User: What surface does this antibody Fv cover on its target, a chemotaxis protein histidine kinase from Litoreibacter?

Target, possibly a single domain: MLNWSRVAELKDDLGAEDFQEVTALFLEEVEEKLAALGDAPPADDLHFLKGSAANLGFEGFRAMCERMEQMPAAPPVAELHALYQQSKTAFLEGLQT

Starting design: VH: EVQLQQSGAELVRPGALVKLSCKASGFSTNFYDIHWVKQRPEQGLELIGWISPDDGETIYDPKFQDKASITADTSSNTAYLQLSSLTSEDTAVYYCARQVVVYLGYWGQGTTLTVSS VL: DIKMTQSPSSMSASLGESVTITCKASRDIGRRLSWYQQKPWKSPKTLIYYANIRVDGVPSRFSGSGSGQDYSLTISSLESDDTATYYCLQGYSDLWTFGSGTKLELK

This is the structural model for those sequences.
Amino acid sequence: MLNWSRVAELKDDLGAEDFQEVTALFLEEVEEKLAALGDAPPADDLHFLKGSAANLGFEGFRAMCERMEQMPAAPPVAELHALYQQSKTAFLEGLQT
Amino acid sequence: EVQLQQSGAELVRPGALVKLSCKASGFSTNFYDIHWVKQRPEQGLELIGWISPDDGETIYDPKFQDKASITADTSSNTAYLQLSSLTSEDTAVYYCARQVVVYLGYWGQGTTLTVSS
Amino acid sequence: DIKMTQSPSSMSASLGESVTITCKASRDIGRRLSWYQQKPWKSPKTLIYYANIRVDGVPSRFSGSGSGQDYSLTISSLESDDTATYYCLQGYSDLWTFGSGTKLELK
Repeated sequence: MLNWSRVAELKDDLGAEDFQEVTALFLEEVEEKLAALGDAPPADDLHFLKGSAANLGFEGFRAMCERMEQMPAAPPVAELHALYQQSKTAFLEGLQT
Repeated sequence: EVQLQQSGAELVRPGALVKLSCKASGFSTNFYDIHWVKQRPEQGLELIGWISPDDGETIYDPKFQDKASITADTSSNTAYLQLSSLTSEDTAVYYCARQVVVYLGYWGQGTTLTVSS
Repeated sequence: DIKMTQSPSSMSASLGESVTITCKASRDIGRRLSWYQQKPWKSPKTLIYYANIRVDGVPSRFSGSGSGQDYSLTISSLESDDTATYYCLQGYSDLWTFGSGTKLELK
């Protein structure tokens, strides 16, 4: 689901204060892209989401974006939305510990 | 501490091929996206392209698509830039840089390439 | 392919003055703009990312602003150590693009 070692490196790279601000802004931008997806997402949008997920350590979401990018009969976009929300929830909960 | 250590200066003849390296160290996880940047003497920064070590995907500026080949070895945390059919126009400093979300957060020291007959 | 138009190409300024460097993107880049300082014979150093967030250790006299297509870097209370070339970089598209650079010299 999440690569917590990658998340920890990102926090070290940015510092604690900037990490909170930047990740919040970045998640908002990813959510805007997701909301604009139709039933047949363009490959460029999936590629953008995959790269964004990799940088944030959202490994499960990254893998699904990659799968959808490669396979026309990939999971429905609704499953991508659900996995993102699950990843975001786990991410925010993990940061509180 | 995060470091990008680039290979040493190169002096080569026109028409030759050279492979420059960029070794990442000090990370607690695997290698991240590496961008390669060219700077000719007294000129600006030009992005050549980048590679994602996670899936090996490469993207090039069309200007460099027939000149450059970017590869990575995730087991050694090393990225490579290969330049072919060298001419005097390839004389430059070449930087590698590691992406942090939406910016280039860490830079190598640069490798000077001189193409001289 | 996103083009970055950076201006001015060069400028001179006095110690203690304030200067502003601008970058215009050919399309909206969603604040995915960063600024770099490069001194002669050295690697670039990141100053600002996501339009206005300073990297740790960068003095507060460096400030960034902008959104959409229009971005600026302002350097207040100029010091002689600020002599350098400054670049913007858009990080929105698959291939990122630099501005052409601004050489800043202190009189």

Reply: It covers a largely helical face, where hydrophobic Leu10, Leu14, Val22 and Phe26 lie alongside charged Arg6, Glu9, Asp13 and Glu29. Every structure here, and every gain, loss or neutral effect, is computed rather than measured. Numbering runs sequentially along each chain. Binder residues are labelled heavy or light, and all others are the target's. Each step mutates the template, the best design so far.

User: What do heavy T29S and F31Y do in CDR-H1?

Reply: Predicted affinity is about the same, so neither is kept. Heavy Ser29 hydrogen-bonds to Glu9, which the threonine only grazes, and heavy Tyr31 rests against Asn3 and Ser5, whereas the phenylalanine has no steady partner. The added contacts bring no clear benefit.

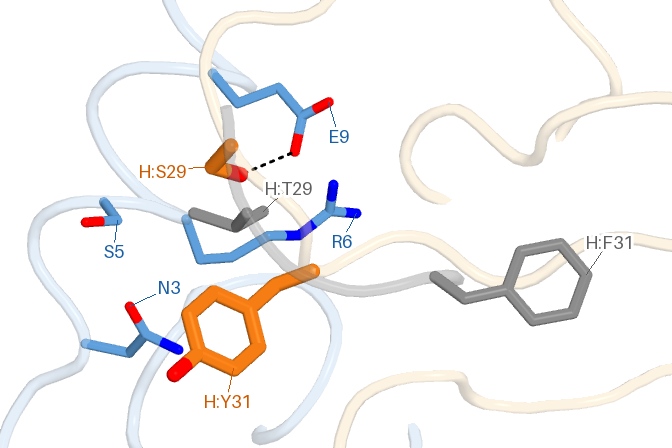
Heavy T29S and F31Y near Asn3, Ser5 and Glu9, with old side chains gray, new ones orange and target residues blue. These views use one predicted model apiece and draw its polar contacts as dashes; the description keeps to bonds found in a majority of the models.

User: What about heavy T29L and I59E with light Y92W?

Reply: The calculation disfavors them. In the template, heavy Thr29 and light Tyr92 only brush the target, and heavy Ile59 makes no lasting contact. The variant cannot be placed reliably, so the cause is unclear.

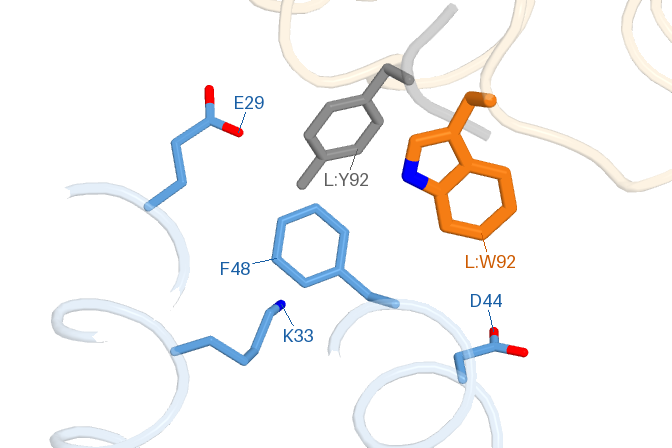
Light Y92W near target Lys33 and Phe48.

User: And heavy S28R with light Y92K?

Reply: Predicted affinity is far lower. Heavy Ser28 hydrogen-bonds to Glu9 through both backbone and side chain, and a long arginine may not fit there despite its complementary charge. With no dependable model of the complex, either mutation could be responsible.

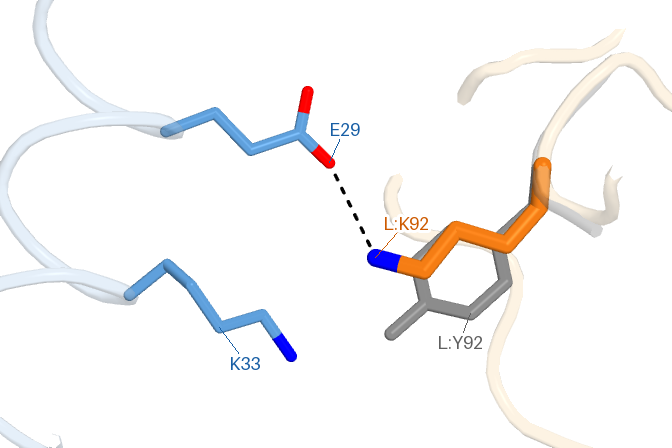
Light Y92K with target Glu29 and Lys33.

User: How do heavy D33G and light Y92M fare?

Reply: The modelled interaction gets weaker. Heavy Asp33 only skims Asn55, as light Tyr92 does Lys33 and Phe48. Glycine might loosen CDR-H1, but the variant's placement is uncertain and these faint contacts explain little.

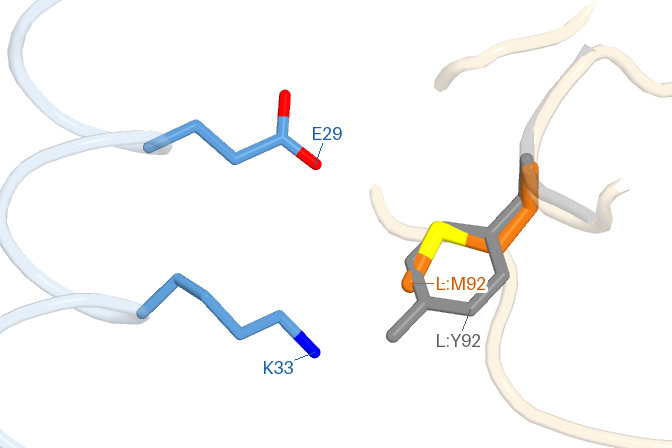
Light Y92M overlaid on the template's pose, near target Glu29 and Lys33.

User: What happens with heavy F27W and T29I?

Reply: This pair is strongly disfavored by the calculation. Both original residues sit just within reach of Glu9. Extra bulk could distort their loop, though there is no trustworthy structure to confirm it.

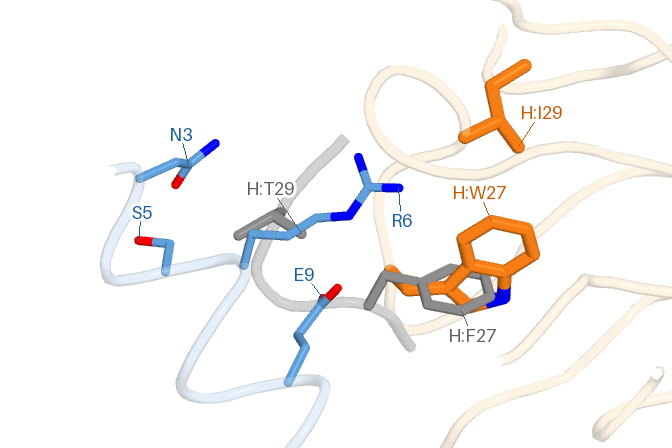
Heavy F27W and T29I overlaid on the template's pose, near target Ser5 and Glu9.

User: And light Y49P with D94P?

Reply: The modelled interaction gets much weaker, with no reliable binding geometry. In the template, framework residue light Tyr49 lies against Leu14 and Val22 and hydrogen-bonds to Asp18, while light Asp94 grazes His47. The prolines remove that ring and may also strain the backbone.

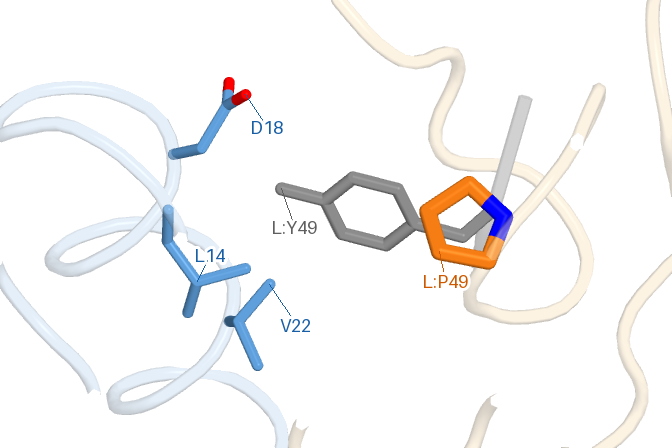
Light Y49P beside target Leu14, Asp18 and Val22.

User: What comes of heavy D55N with light Y50V and D56R?

Reply: Predicted affinity hardly moves, and the starting design remains the template. Two like-charge pairings disappear, heavy Asp55 with Glu66 and light Asp56 with Asp18, but light Val50 loses most of the tyrosine's contact with Leu25. These effects may cancel.

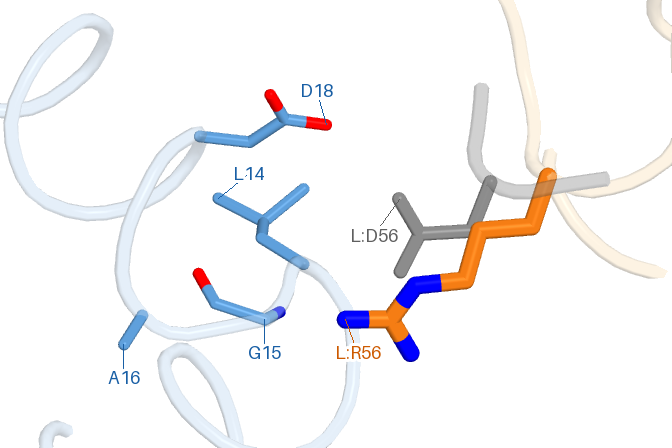
Light D56R near target Leu14, Gly15 and Asp18.

User: What about heavy F31Y, V100I and V101L?

Reply: Predicted affinity is far higher, and all three enter the template. In CDR-H3, heavy Ile100 keeps the contact with Asp13 and adds Leu14. Heavy Leu101 still meets Leu10 and Phe26, and leans on Asn55 where valine makes a backbone hydrogen bond. Heavy Tyr31 settles against Ser5 and Arg6. Some contacts elsewhere go, including the light Tyr49 bond to Asp18. Fuller coverage of the hydrophobic patch is a plausible reason for the gain, though no mutation is isolated.

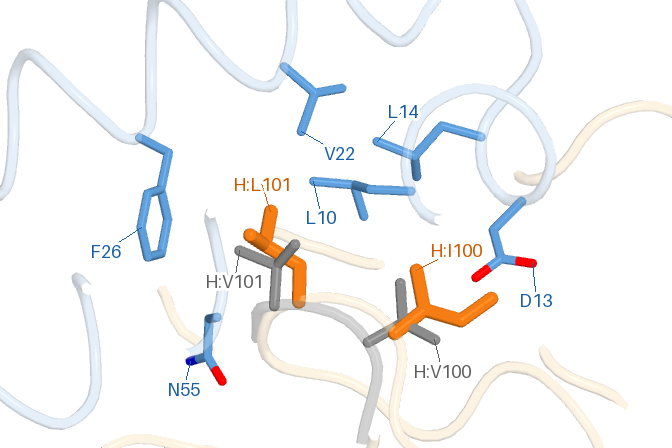
Heavy V100I and V101L among target Leu10, Asp13, Leu14, Phe26 and Asn55.

User: And heavy Y31E, D54E and I100Y?

Reply: The calculation strongly disfavors this step and yields no dependable pose. It alters the ring against Ser5 and Arg6, the heavy Asp54 salt bridge to Arg6, and the isoleucine against Asp13 and Leu14. Heavy Glu31 might repel Glu9, or heavy Tyr100 might be too large.

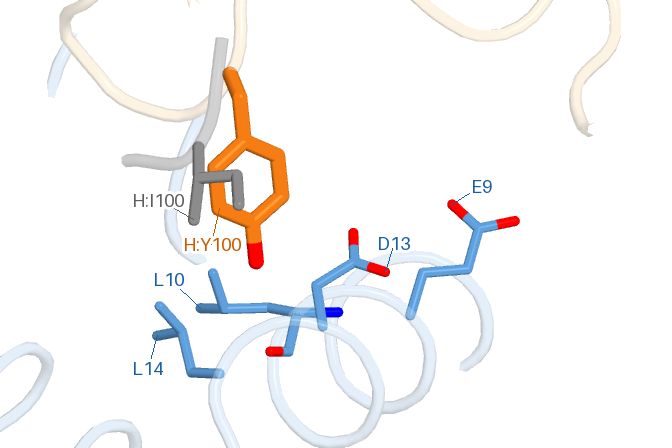
Heavy I100Y near target Asp13 and Leu14.

User: What do heavy T29S and Y32S do?

Reply: The modelled interaction gets stronger, so both carry forward. Heavy Tyr32 only brushes Arg6 in this template, whereas serine hydrogen-bonds to Arg6 and Glu9. Heavy Ser29 and the backbones of heavy Asn30 and Tyr31 also gain bonds to Glu9. Removing the ring probably lets the loop close around that carboxylate.

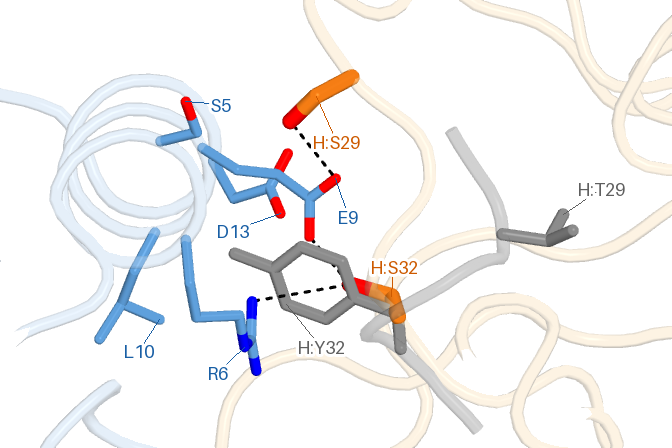
Heavy T29S and Y32S with target Arg6 and Glu9.

User: How about heavy S29G and Y103V with light Y92F?

Reply: Predicted affinity is lower. Heavy Gly29 gives up the bond to Glu9, and heavy Val103 loses the tyrosine's contact with Leu14. Light Phe92 preserves the packing on Phe48, making the heavy mutations the likelier causes.

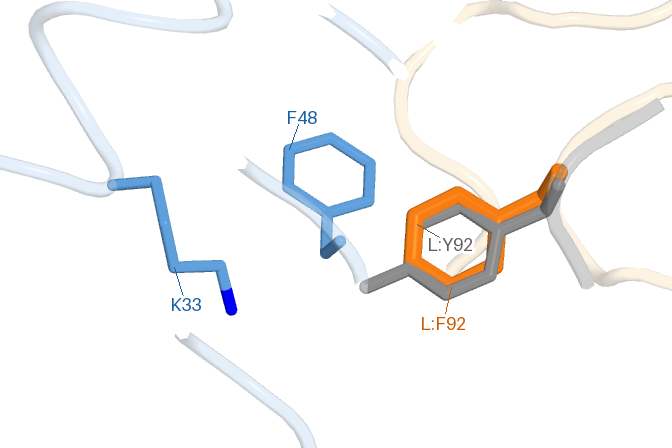
Light Y92F beside target Lys33 and Phe48.

User: And heavy Y103F with light W96F?

Reply: The calculation favors them, and both join the template. Heavy Phe103 sits on Leu14 as tyrosine does, neither ring at light 96 steadily touches the target, and light Tyr49 regains its bond to Asp18. Dropping a hydroxyl may suit the nonpolar Leu14, but the contacts do not settle which mutation helps.

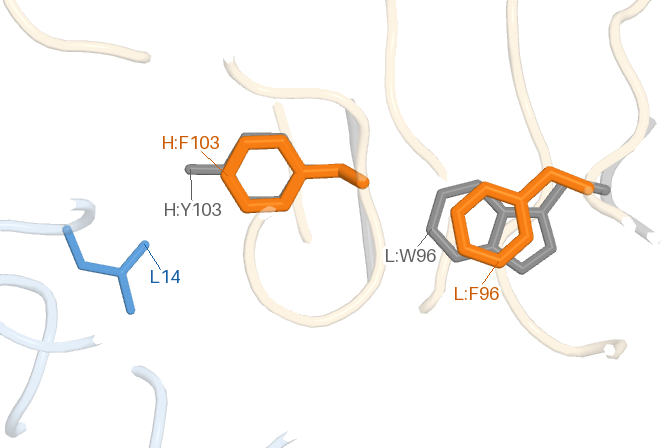
Heavy Y103F and light W96F, shown with target Leu14.

User: What follows from heavy Y31Q and light R32N?

Reply: The modelled interaction weakens. Heavy Gln31 trades some ring packing for hydrogen bonds to Asn3 and Ser5. In CDR-L1, light Arg32 lies against Phe26 and Phe48, forms a salt bridge with Glu29 and bonds to Ser52, while asparagine offers only a hydrogen bond to Glu29. The new polar contacts apparently cannot compensate.

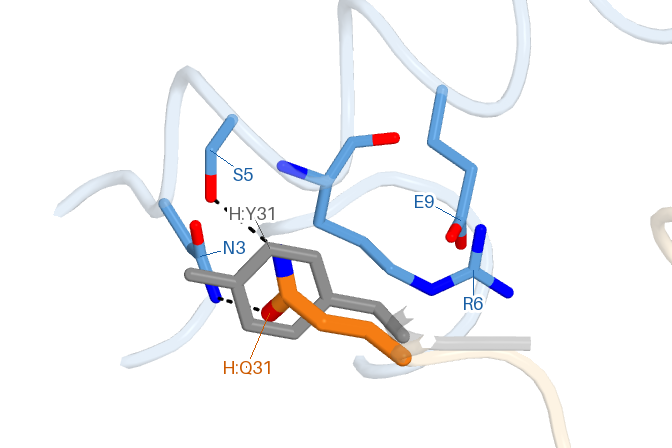
Heavy Y31Q near target Asn3, Ser5, Arg6 and Glu9.

User: What about heavy Y31W and V102H with light Y92L?

Reply: Predicted affinity is much lower. Heavy Trp31 retains only Arg6, and the backbones at heavy 30 and 31 release Glu9. The more polar heavy His102 scarcely reaches Phe26, where valine packs, while light Leu92 still meets Phe48. Both heavy sites may contribute.

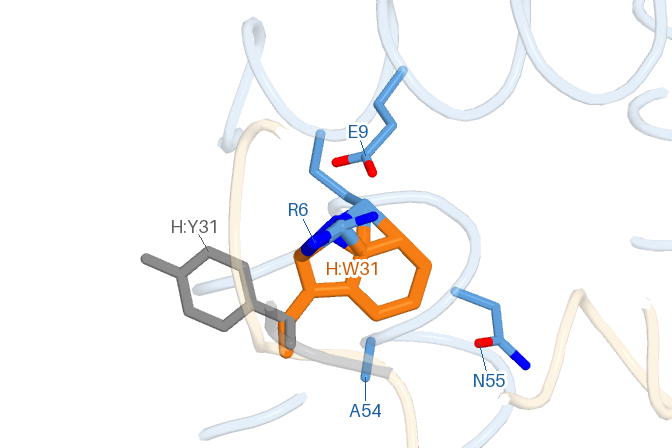
Heavy Y31W near target Arg6 and Glu9, with the template overlaid on the variant's pose.

User: And heavy Y31W with F103Q?

Reply: These are disfavored by the calculation. Heavy Trp31 covers Ser5 and Arg6, but its backbone bond shifts from Glu9 to Arg6, and heavy Asn30 also lets go of Glu9. Heavy Gln103 loses Leu14, a nonpolar partner that probably suits a ring better.

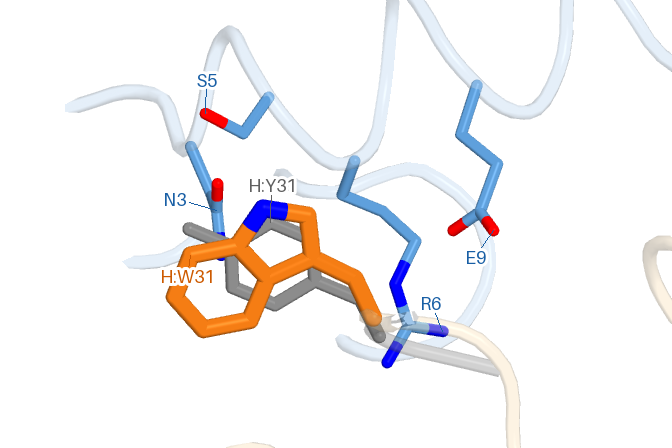
Heavy Y31W beside target Ser5, Arg6 and Glu9.

User: How do heavy S32W, R98Q and F103W fare?

Reply: The modelled interaction gets weaker. Heavy Trp32 loses the serine's bonds, neighboring backbone bonds to Glu9 vanish, and neutral heavy Gln98 forfeits salt bridges to Glu9 and Asp13. Heavy Trp103 still covers Leu14, so the polar losses are the likelier explanation.

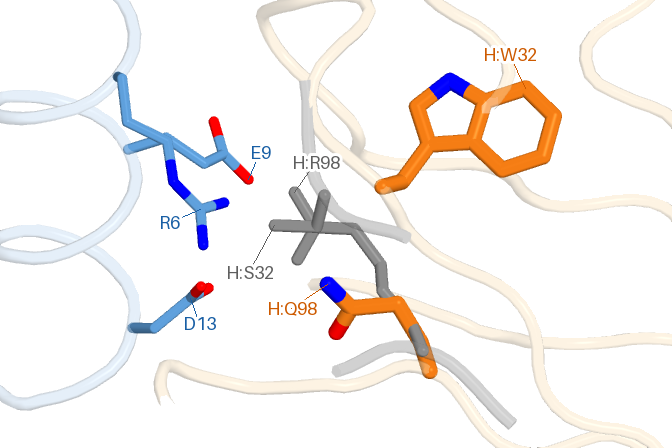
Heavy S32W and R98Q with target Arg6, Glu9 and Asp13.

User: What about heavy S29T with F103W?

Reply: Predicted affinity is essentially unchanged, and the template stays. Threonine retains a hydroxyl and the bond to Glu9, and tryptophan maintains the contact with Leu14. Heavy Arg98 loses its salt bridge to Asp13 without an evident net cost.

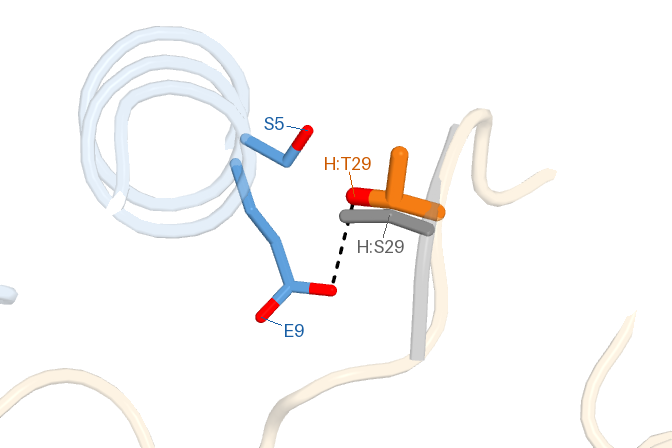
Heavy S29T near target Ser5 and Glu9.

User: And heavy S32N and V102I with light Y49L?

Reply: The calculation disfavors the combination. Heavy Asn32 exchanges side-chain bonds to Arg6 and Glu9 for one to Asp13, while heavy Ile102 stays on Phe26. Light Leu49 only skims Leu14 and Val22 and lacks tyrosine's bond to Asp18. Either set of losses could matter.

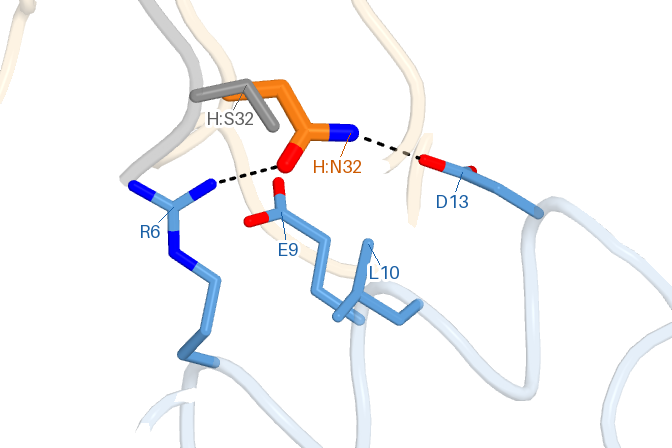
Heavy S32N among target Arg6, Glu9 and Asp13.

User: Which design comes out best, and what does this target want?

Reply: The best carries heavy T29S, F31Y, Y32S, V100I, V101L and Y103F with light W96F, and its predicted affinity is far higher than the starting design's.

Final design: VH: EVQLQQSGAELVRPGALVKLSCKASGFSSNYSDIHWVKQRPEQGLELIGWISPDDGETIYDPKFQDKASITADTSSNTAYLQLSSLTSEDTAVYYCARQILVFLGYWGQGTTLTVSS VL: DIKMTQSPSSMSASLGESVTITCKASRDIGRRLSWYQQKPWKSPKTLIYYANIRVDGVPSRFSGSGSGQDYSLTISSLESDDTATYYCLQGYSDLFTFGSGTKLELK

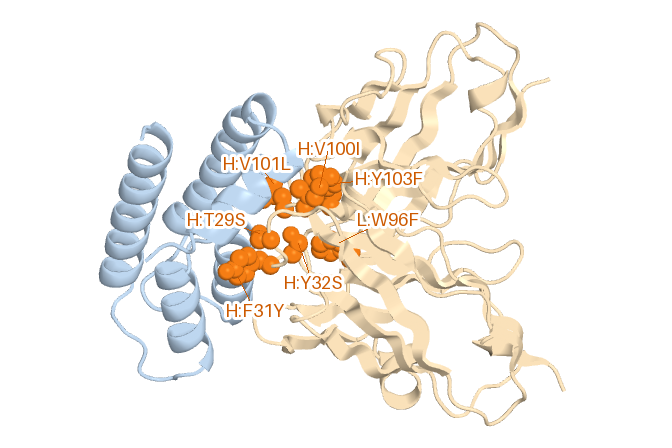
The whole final complex, with the target pale blue, the binder pale orange and side chains that differ from the start as orange spheres.

The predictions favor a nonpolar CDR-H3 over Leu10, Leu14 and Phe26: aliphatic heavy Ile100, Leu101 and Val102, plus an aromatic ring at heavy 103. Around Glu9, they favor small hydroxyl side chains at heavy 29 and 32, backbone hydrogen bonds from that loop, and the positive charge of heavy Arg98, with heavy Tyr31 over Ser5 and Arg6. They also favor keeping the long, charged light Arg32 at Glu29 and the ring of light Tyr49 on Leu14 and Val22.

The disfavored designs suggest avoiding bulk at heavy 32, tryptophan, glutamine or glutamate at heavy 31, nonaromatic residues at heavy 103, and prolines at the light-chain contacts. Every step combines mutations, so these preferences for single positions remain inferences.